# Nanobody substitutions at the surface of a DUF192 protein

The target is a DUF192 domain-containing protein from a Candidatus Woesearchaeota archaeon.

Target sequence: MITNETKSKVLAKDVIICDNVWLSMRGLMFRKELQKGQALLIDLHKDRSAGIHMFFVNFPIDVIWLNSEKLVVESIEDVKPFTLKDPKKFARYILELPKGTLKQKPVSFGDRFTFGLR

Starting nanobody, numbered sequentially along the chain: QVQLQESGGGLVQAGGSLRLSCAASGYPIDDSVTGWYRQAPGKEREFVAAIGTAGVTKYADSVKGRFTISRDNAKNTVYLQMNSLKPEDTAVYYCAAAPRNLPRDYYWGQGTQVTVSS

Predicted structure:
């Protein structure tokens, strides 16, 4: 479960975790479109340059970057298939969500997230 | 050190053909996703074609049937064969690669100019 604690909003209940190099590279490649309540969470294990690519991701997504304290540092709505987004800030976590999630549940710089692992 | 070197651009008349090359160093091209992008003056960079690690290809609708992406693993090089060129294909063409062992990182080449005259 992924929650914006600052705004008291649950963003996802069904989370795919990518915490190794191969899973993080692959991400959403060749997967079916994320459904409402689903998310993919990439953990890079430290704050670093955290660009994204949409190679072979055939649906748009919303993206949130979080630092090691799980604070929002950047977000982008409606990232299109086969686009590349250069990182602007260091992040540890990349949260990939269905298109439209951020329209309904907006985030602000510095919002604090929690990840429910159970 | 990952590097990408594009070549094969130039001036060509409408209806003509060009073959672009993207030579990779620092990683095996067959262990990455490689794409071609283009940027016309005053426009955003747009997707053209991509080839995946298993050889799956994807093309933008505007180039389907005219452009072919391929790979030569022995030369560590990806090609873009461009046939039936139109003036609207005029752009700087960039290759980009996402190596499998580098999560969410990607690399750009320097670009090669393609100019299609009427």
């Amino acid at each position: 479960m992924i929650t914006n604690e600052t705004k008291s909003k649950v963003l996802a209940k069904d989370v795919i975790i990518c915490d190794n190099v191969w899973l993080s590279m692959r991400g959403l490649m060749f997967r079916k479109e994320l459904q409402k309540g689903q998310a993919l969470l990439i953990d890079l294990h430290k704050d670093r340059s955290a660009g994204i690519h949409m190679f072979f991701v055939n649906f748009p997504i919303d993206v949130i970057w979080l630092n090691s304290e799980k604070l929002v540092v950047e977000s982008i709505e409606d990232v299109k298939p086969f686009t590349l987004k250069d990182p602007k800030k260091f992040a540890r976590y990349i949260l990939e969500l269905p298109k439209g999630t951020l329209k309904q549940k907006p985030v602000s710089f510095g919002d604090r997230f929690t990840f429910g692992l159970r | 050190q990952v590097q990408l070197q594009e070549s094969g651009g130039g001036l060509v008349q409408a209806g003509g053909s060009l073959r672009l090359s993207c030579a990779a160093s620092g990683y095996p091209i067959d262990d990455s996703v490689t794409g071609w992008y283009r940027q016309a003056p005053g426009k955003e960079r747009e997707f053209v074609a991509a080839i995946g690690t298993a050889g799956v290809t994807k093309y933008a609708d505007s180039v389907k049937g005219r452009f072919t992406i391929s790979r030569d693993n022995a030369k560590n090089t990806v090609y873009l064969q461009m046939n039936s060129l139109k003036p609207e294909d005029t752009a700087v063409y960039y290759c980009a690669a996402a190596p499998r062992n580098l999560p969410r990182d990607y690399y750009w080449g320097q670009g090669t100019q393609v100019t299609v005259s009427s």

All structures and binding effects here are predicted by computation, and none is measured in an experiment.

## CDR2 and the CDR3 loop

Problem: The starting nanobody is the first reference. Its Lys58 rests against target Phe82, and its Pro103 against target Val21 and Ser24. What follows from changing Lys58 to Leu and Pro103 to Thr?

Solution: Predicted binding is much weaker, and the model finds no reliable placement for the mutant, so contacts cannot explain the loss. The reference stays until a mutant improves on it.

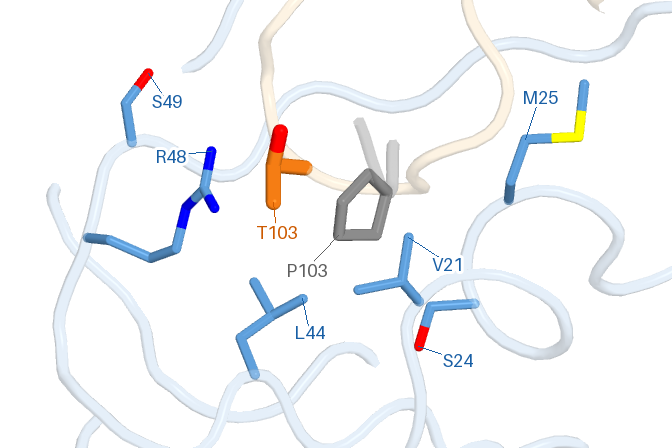
Pro103 to Thr is overlaid on the reference pose, with the old side chain gray, the new one orange, and target residues including Val21 and Ser24 blue. In every panel, a dashed line is a polar contact in that particular model; some don't hold up in repeat predictions, and the text doesn't count them.

Problem: Binder Thr57 grazes target Phe56, while binder Lys58 meets target Phe82. How does a mutant with Thr57 to Ala and Lys58 to Phe fare?

Solution: It is far less likely to bind, by the model, and its pose is uncertain. Offering an aromatic ring near a target phenylalanine evidently does not guarantee useful stacking.

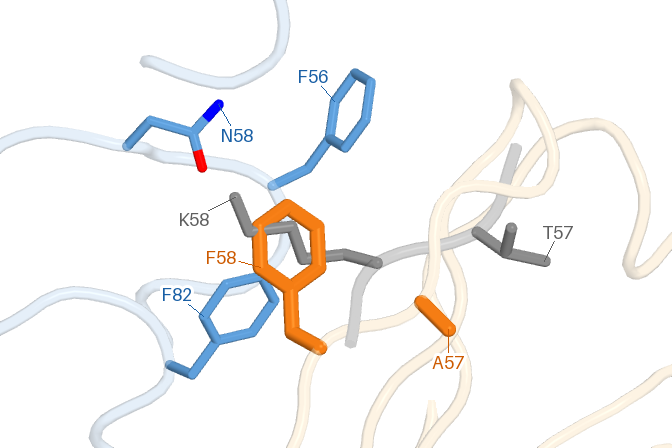
Lys58 to Phe and Thr57 to Ala appear with target Phe56, Asn58 and Phe82.

Problem: Binder Pro103 contacts target Val21 and Ser24. Binder Tyr106 lies among target Gly51, Ile52, Leu84, Lys85 and Asp86, hydrogen bonding to the last two. What do Pro103 to Leu and Tyr106 to Trp do?

Solution: They are expected to reduce affinity. No dependable pose emerges, though lost proline rigidity or an oversized ring could be responsible.

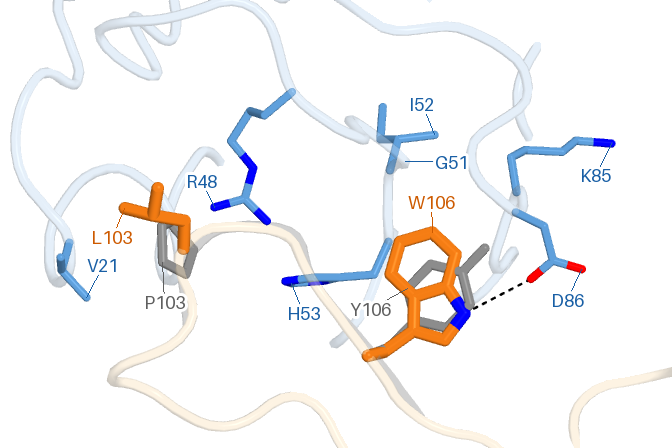
Tyr106 to Trp and Pro103 to Leu appear with target Val21, Ile52 and Asp86.

Problem: Binder Lys58 touches target Phe82, and binder Asp105 forms a salt bridge with target Arg48. What is the effect of Lys58 to Pro with Asp105 to Ser?

Solution: The pair is predicted to be severely damaging, leaving the complex unresolved. Proline lacks a backbone amide hydrogen and may disturb the strand at position 58, while serine cannot form a salt bridge.

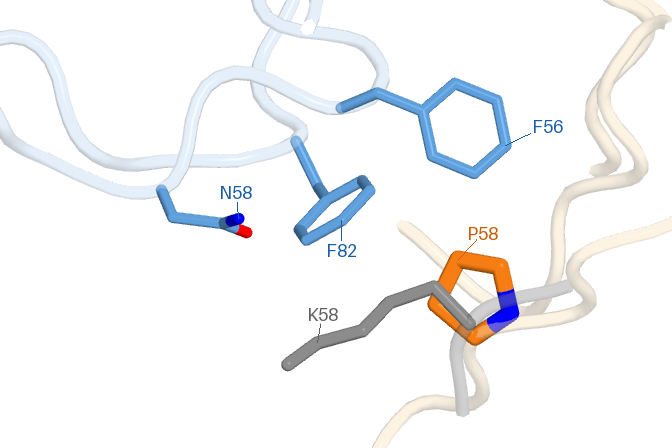
Lys58 to Pro is shown near target Phe56, Asn58 and Phe82.

Problem: Binder Arg100 leans on target Trp22 and Met25. Binder Arg104 contacts target Ile42, Ile52 and Ile94, hydrogen bonds to the Ser24 backbone and pairs with Glu96. How do Arg100 to Ser and Arg104 to Glu affect binding?

Solution: They are predicted to be strongly deleterious. Repulsion between the new glutamate and target Glu96 is plausible, but there is no trustworthy structure to support it.

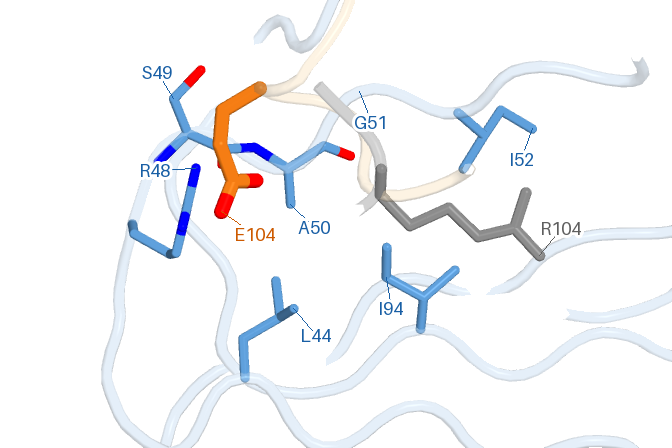
Arg104 to Glu is overlaid on the reference pose near target Leu44, Ile52 and Ile94.

Problem: Binder Arg100 meets target Trp22 and Met25, and the binder's Tyr106 ring meets target residues including Ile52 and Leu84. What happens with Arg100 to Lys and Tyr106 to Asp?

Solution: A large loss of affinity is expected, with no clear binding mode. Lysine keeps its charge, so aspartate is the likelier cause: it removes the ring and would bring an acid near target Asp86.

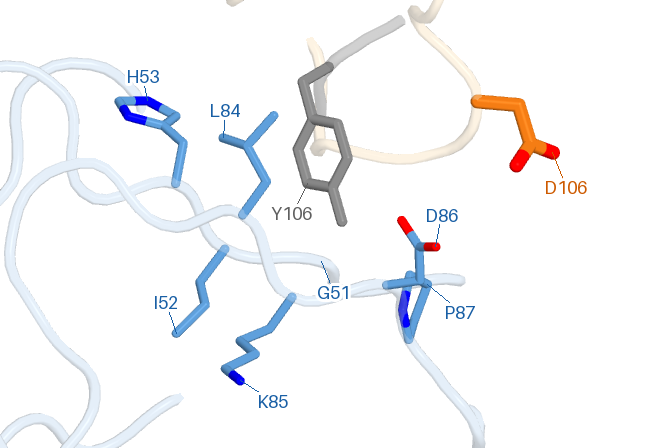
Tyr106 to Asp is overlaid on the reference pose near target Ile52, Leu84 and Asp86.

Problem: Binder Val56 sits against target Phe56. Binder Tyr106 hydrogen bonds to the target's Lys85 and Asp86 backbone and its Asp86 side chain. How does Val56 to Ile with Tyr106 to Phe compare?

Solution: The pair is predicted to be beneficial and becomes the reference. Ile56 only brushes target Phe30 and Phe56. Phe106 loses the hydrogen bonds but keeps the ring's packing partners, suggesting that the ring matters more than the hydroxyl. Neither substitution can be credited alone.

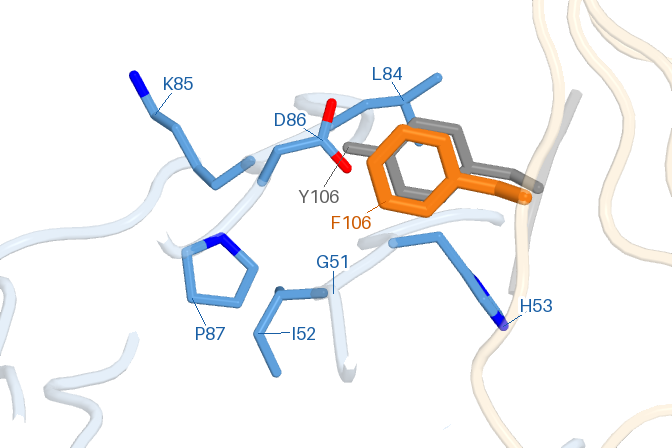
Tyr106 to Phe is shown among target Ile52, Leu84, Lys85 and Asp86.

## Around target Phe55

Problem: Binder Gly35 lightly touches target Phe55, and binder Asp105 pairs with target Arg48. What comes of Gly35 to Ser and Asp105 to Lys?

Solution: Predicted binding is far weaker, and the mutant cannot be placed with confidence. Serine may crowd target Phe55, or lysine may repel target Arg48.

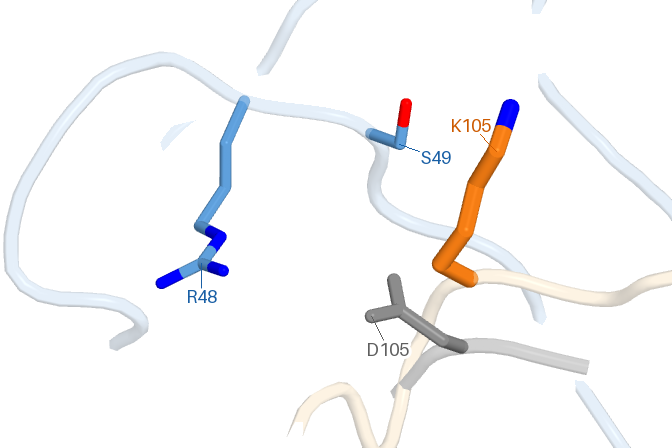
Asp105 to Lys appears beside target Arg48 and Ser49.

Problem: Binder Gly35 and Pro99 make marginal contact with target Phe55 and Met25, respectively. What do Gly35 to Lys and Pro99 to Ile bring?

Solution: They are expected to reduce affinity sharply. The pose is unreliable, but a long, charged side chain beside target Phe55 would probably be hard to bury.

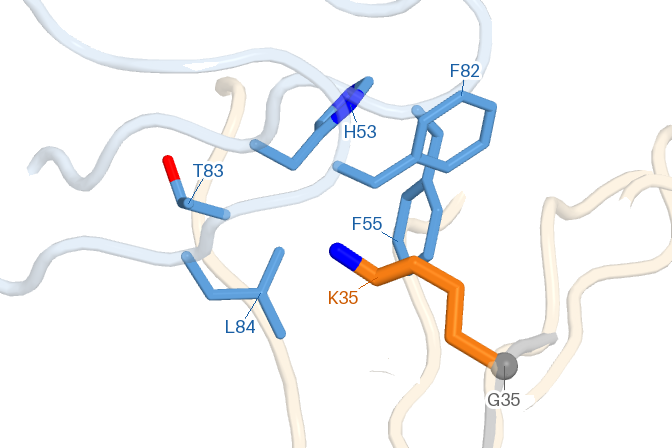
Gly35 to Lys is overlaid on the reference pose near target Phe55, Phe82 and Leu84.

Problem: Binder Gly35 skims target Phe55, as binder Ile51 does target Phe56. How does the model treat Gly35 to Tyr with Ile51 to Asn?

Solution: This mutant is much less likely to bind and has no settled pose. Small, charged and aromatic replacements for Gly35 all accompany large losses, which suggests limited room, although each comes with another substitution.

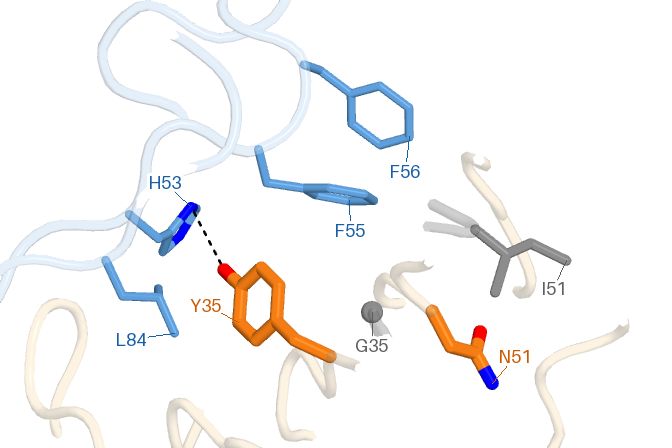
Gly35 to Tyr and Ile51 to Asn appear with target His53, Phe55 and Phe56.

## The loops facing target Phe56 and Met25

Problem: Binder Gly52 just reaches target Phe56. Binder Arg104 contacts target Ser24, Ile42 and Ile94 and forms a salt bridge with Glu96. What results from Gly52 to Gln and Arg104 to Gly?

Solution: The pair is predicted to be neutral and is not kept. Gly104 makes only faint contacts. However, binder Gln52 and Lys58 now press against target Phe56, and binder Phe106 against target His53, which may offset the missing arginine.

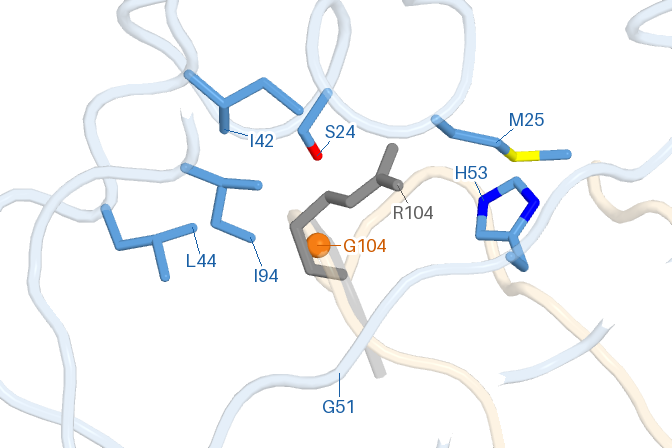
Arg104 to Gly is shown with target Ser24, Ile42 and Ile94.

Problem: Binder Arg100 lies against target Trp22, while binder Leu102 grazes target Val21 and Met25. What follows from Arg100 to Asn and Leu102 to Ile?

Solution: The substitutions are predicted to be tolerated, without a gain, so the reference stands. Asn100 meets target Met25, Ile102 has no lasting contact, and binder Pro103 gains target Ser24. These contacts seem fairly interchangeable in this reference.

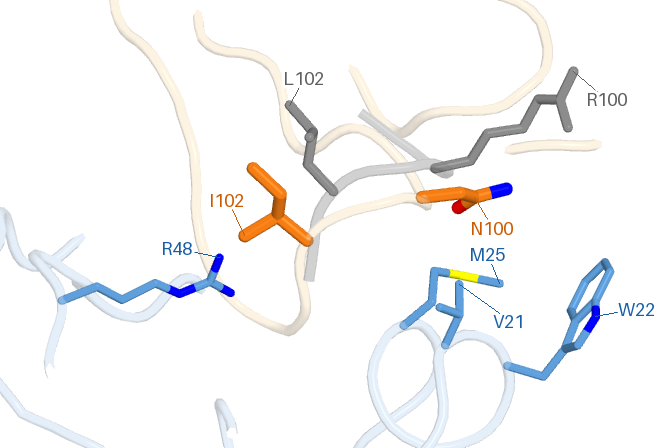
Arg100 to Asn and Leu102 to Ile appear with target Val21, Trp22 and Met25.

Problem: Binder Ile56 brushes target Phe30 and Phe56, and binder Ala96 brushes target Phe55 and Leu84. What happens with Ile56 to Val and Ala96 to Leu?

Solution: The combination is predicted to be highly damaging, and no convincing complex forms. Since the starting design accommodates Val56, crowding by Leu96 is the more probable cause.

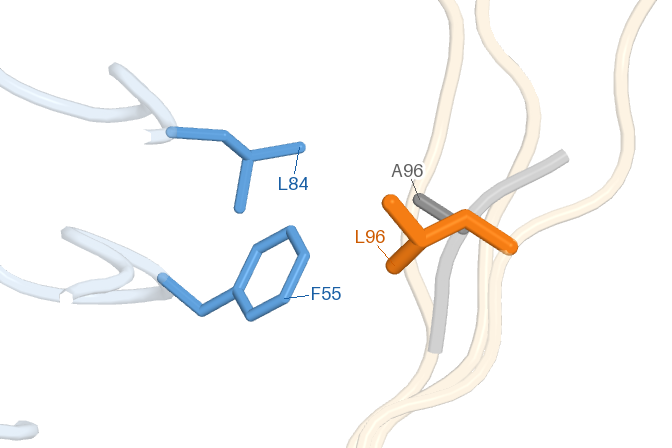
Ala96 to Leu is shown beside target Phe55 and Leu84.

Problem: Binder Val33 rests on target Phe55 and Phe56, and binder Pro99 skims target Met25. How does Val33 to Pro with Pro99 to Ser fare?

Solution: Predicted binding is stronger, and both substitutions enter the reference. Pro33 keeps both phenylalanines and adds target Met29, while Ser99 remains peripheral. In CDR3, Arg104 gains a backbone-to-backbone hydrogen bond with target His53 but leaves target Ile94, and Phe106 also reaches that histidine. Binder Pro103 trades target Val21 for Ser24, and binder Arg100 releases target Trp22. Broader hydrophobic packing, a freer CDR3, or both may explain the gain.

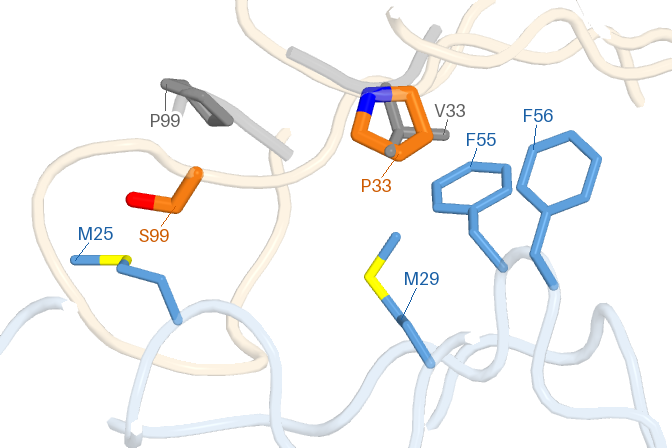
Val33 to Pro and Pro99 to Ser appear with target Met25, Met29, Phe55 and Phe56.

Problem: Binder Gly52 lightly touches target Phe56, and binder Asp105 now hydrogen bonds to the backbone of target Gly51. What is the effect of Gly52 to Ser with Asp105 to Ser?

Solution: The pair is expected to enhance affinity and is carried forward. Ser52 fits against target Phe30 and Phe56, Ser105 grazes target Ser49 and His53, and binder Arg104 regains target Ile94. Filling space at position 52 may help, though the substitutions are not separated. Ser105 is acceptable here, hinting that Pro58 drives the loss when those two are paired.

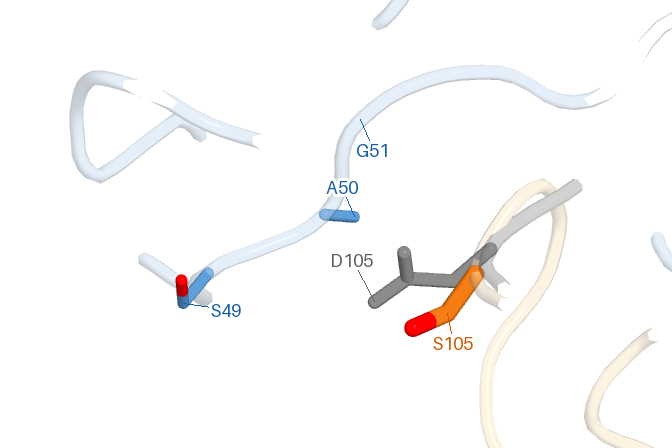
Asp105 to Ser is shown near target Ser49, Ala50 and Gly51.

## Around target His53 and the aromatic patch

Problem: Binder Ala98 nestles against target His53 and Phe55, while binder Ser99 just reaches target Met25. What do Ala98 to Gly and Ser99 to Gln do?

Solution: They are predicted to be deleterious. Gly98 keeps only a light touch on both partners, and Gln99 has no stable contact. Binder Pro103 loses target Met25, although binder Phe106 gains target Gly51. The alanine methyl group probably fills a useful small space.

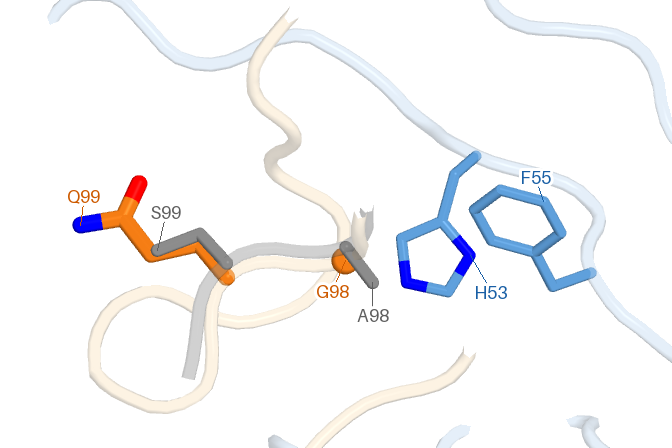
Ala98 to Gly and Ser99 to Gln appear with target His53 and Phe55.

Problem: Binder Leu102 now lies against target Leu44, Arg48 and Ala50. Binder Arg104 engages target Ile42, Ile52, Ile94, Glu96 and the His53 backbone. How does Leu102 to Ile with Arg104 to Gly compare?

Solution: The mutant is less likely to bind, by the model. Ile102 merely brushes target Arg48. Gly104 hydrogen bonds to the backbone of target Ile52 but lacks the packing and salt bridge, and binder Pro103 loses target Met25 and Ile42. Both substitutions occur in earlier neutral mutants. The difference may be that Leu102 now has more to lose and no Gln52 is present to compensate.

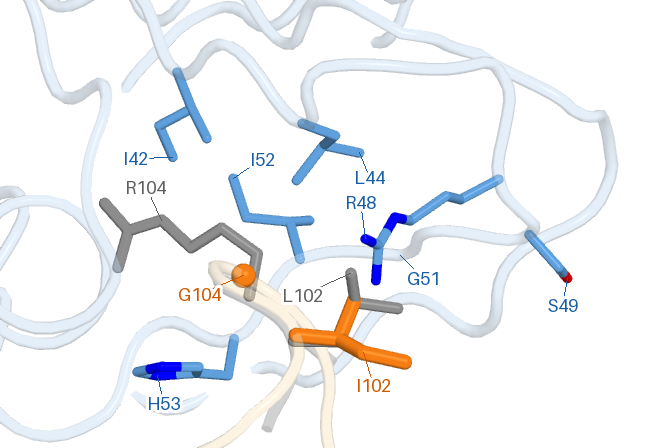
Arg104 to Gly and Leu102 to Ile appear with target Ile42, Leu44, Arg48 and Ile52.

Problem: Binder Arg104 contacts the target's isoleucines and Glu96, and binder Phe106 contacts target Ile52, His53 and Leu84 through Asp86. What results from Arg104 to Lys and Phe106 to Tyr?

Solution: Predicted binding is weaker. Tyr106 recovers hydrogen bonds to target Asp86, but Lys104 only skims target Ser49, and binder Pro103 again loses target Met25 and Ile42. Positive charge alone seems unable to replace arginine's reach and flat guanidinium group.

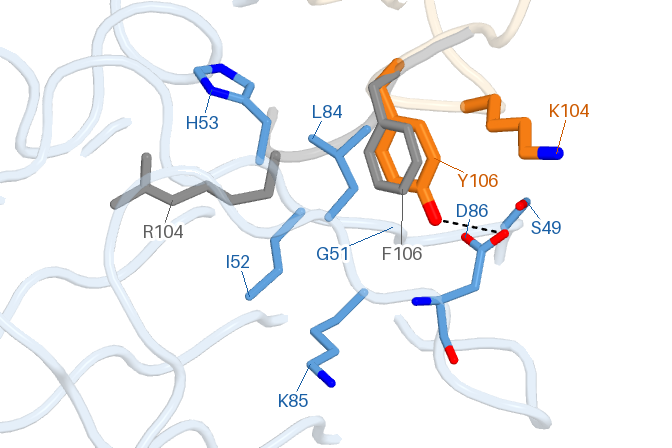
Arg104 to Lys and Phe106 to Tyr appear near target Ser49, Ile52 and Asp86, with the reference overlaid on the mutant's pose.

Problem: Binder Pro33 meets target Met29, Phe55 and Phe56, and binder Lys58 meets target Phe82. What happens with Pro33 to Arg and Lys58 to Glu?

Solution: Affinity is expected to fall steeply, and the pose is undetermined. Arginine may suit the hydrophobic patch poorly, and glutamate may be unable to lie along target Phe82 as lysine does.

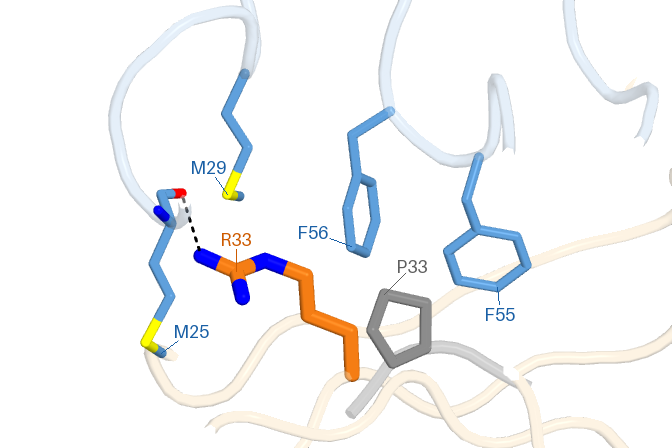
Pro33 to Arg is shown with target Met25, Met29, Phe55 and Phe56.

## The whole interface

The best design overall carries Val33 to Pro, Gly52 to Ser, Val56 to Ile, Pro99 to Ser, Asp105 to Ser and Tyr106 to Phe. Its predicted binding is much stronger than that of the starting nanobody, and its interface is modelled with confidence.

Final sequence: QVQLQESGGGLVQAGGSLRLSCAASGYPIDDSPTGWYRQAPGKEREFVAAISTAGITKYADSVKGRFTISRDNAKNTVYLQMNSLKPEDTAVYYCAAASRNLPRSFYWGQGTQVTVSS

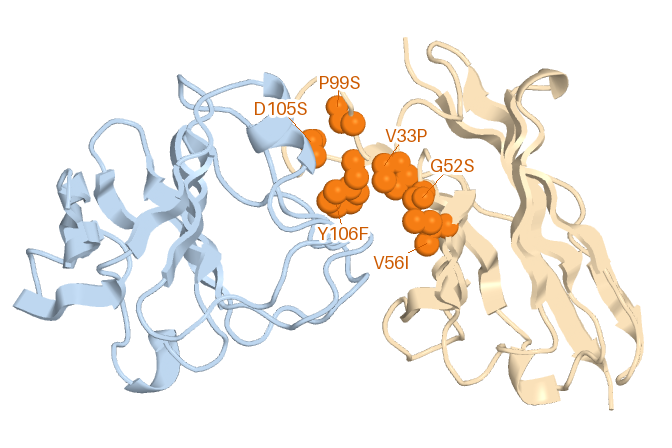
The final complex shows the target in pale blue and the binder in pale orange, with substituted side chains as orange spheres.

The predictions favor close, largely nonpolar cover of the target's Phe30, Phe55, Phe56 and Phe82. The binder supplies compact side chains at Pro33, Ala50, Ser52 and Ala98, bordered by Ile56, Phe47 and the long chain of Lys58. Framework Tyr37 and Trp108 both contact target Leu84, and they hydrogen bond to the target's Phe82 backbone and Asp86, respectively.

In CDR3, the predictions favor nonpolar Leu102 and Pro103 against target Leu44, an arginine at 104 that reaches across the target's isoleucines to Glu96, and a phenyl ring at 106 beside target Ile52 and Leu84. Serine suffices at binder positions 99 and 105.

They disfavor enlarging binder Gly35 or Ala96, replacing Lys58 or Pro103, trimming Ala98, and placing acids at 104 or 106 or positive charges at 33 or 105. Because every mutant pairs two substitutions, each preference for a single position remains an inference.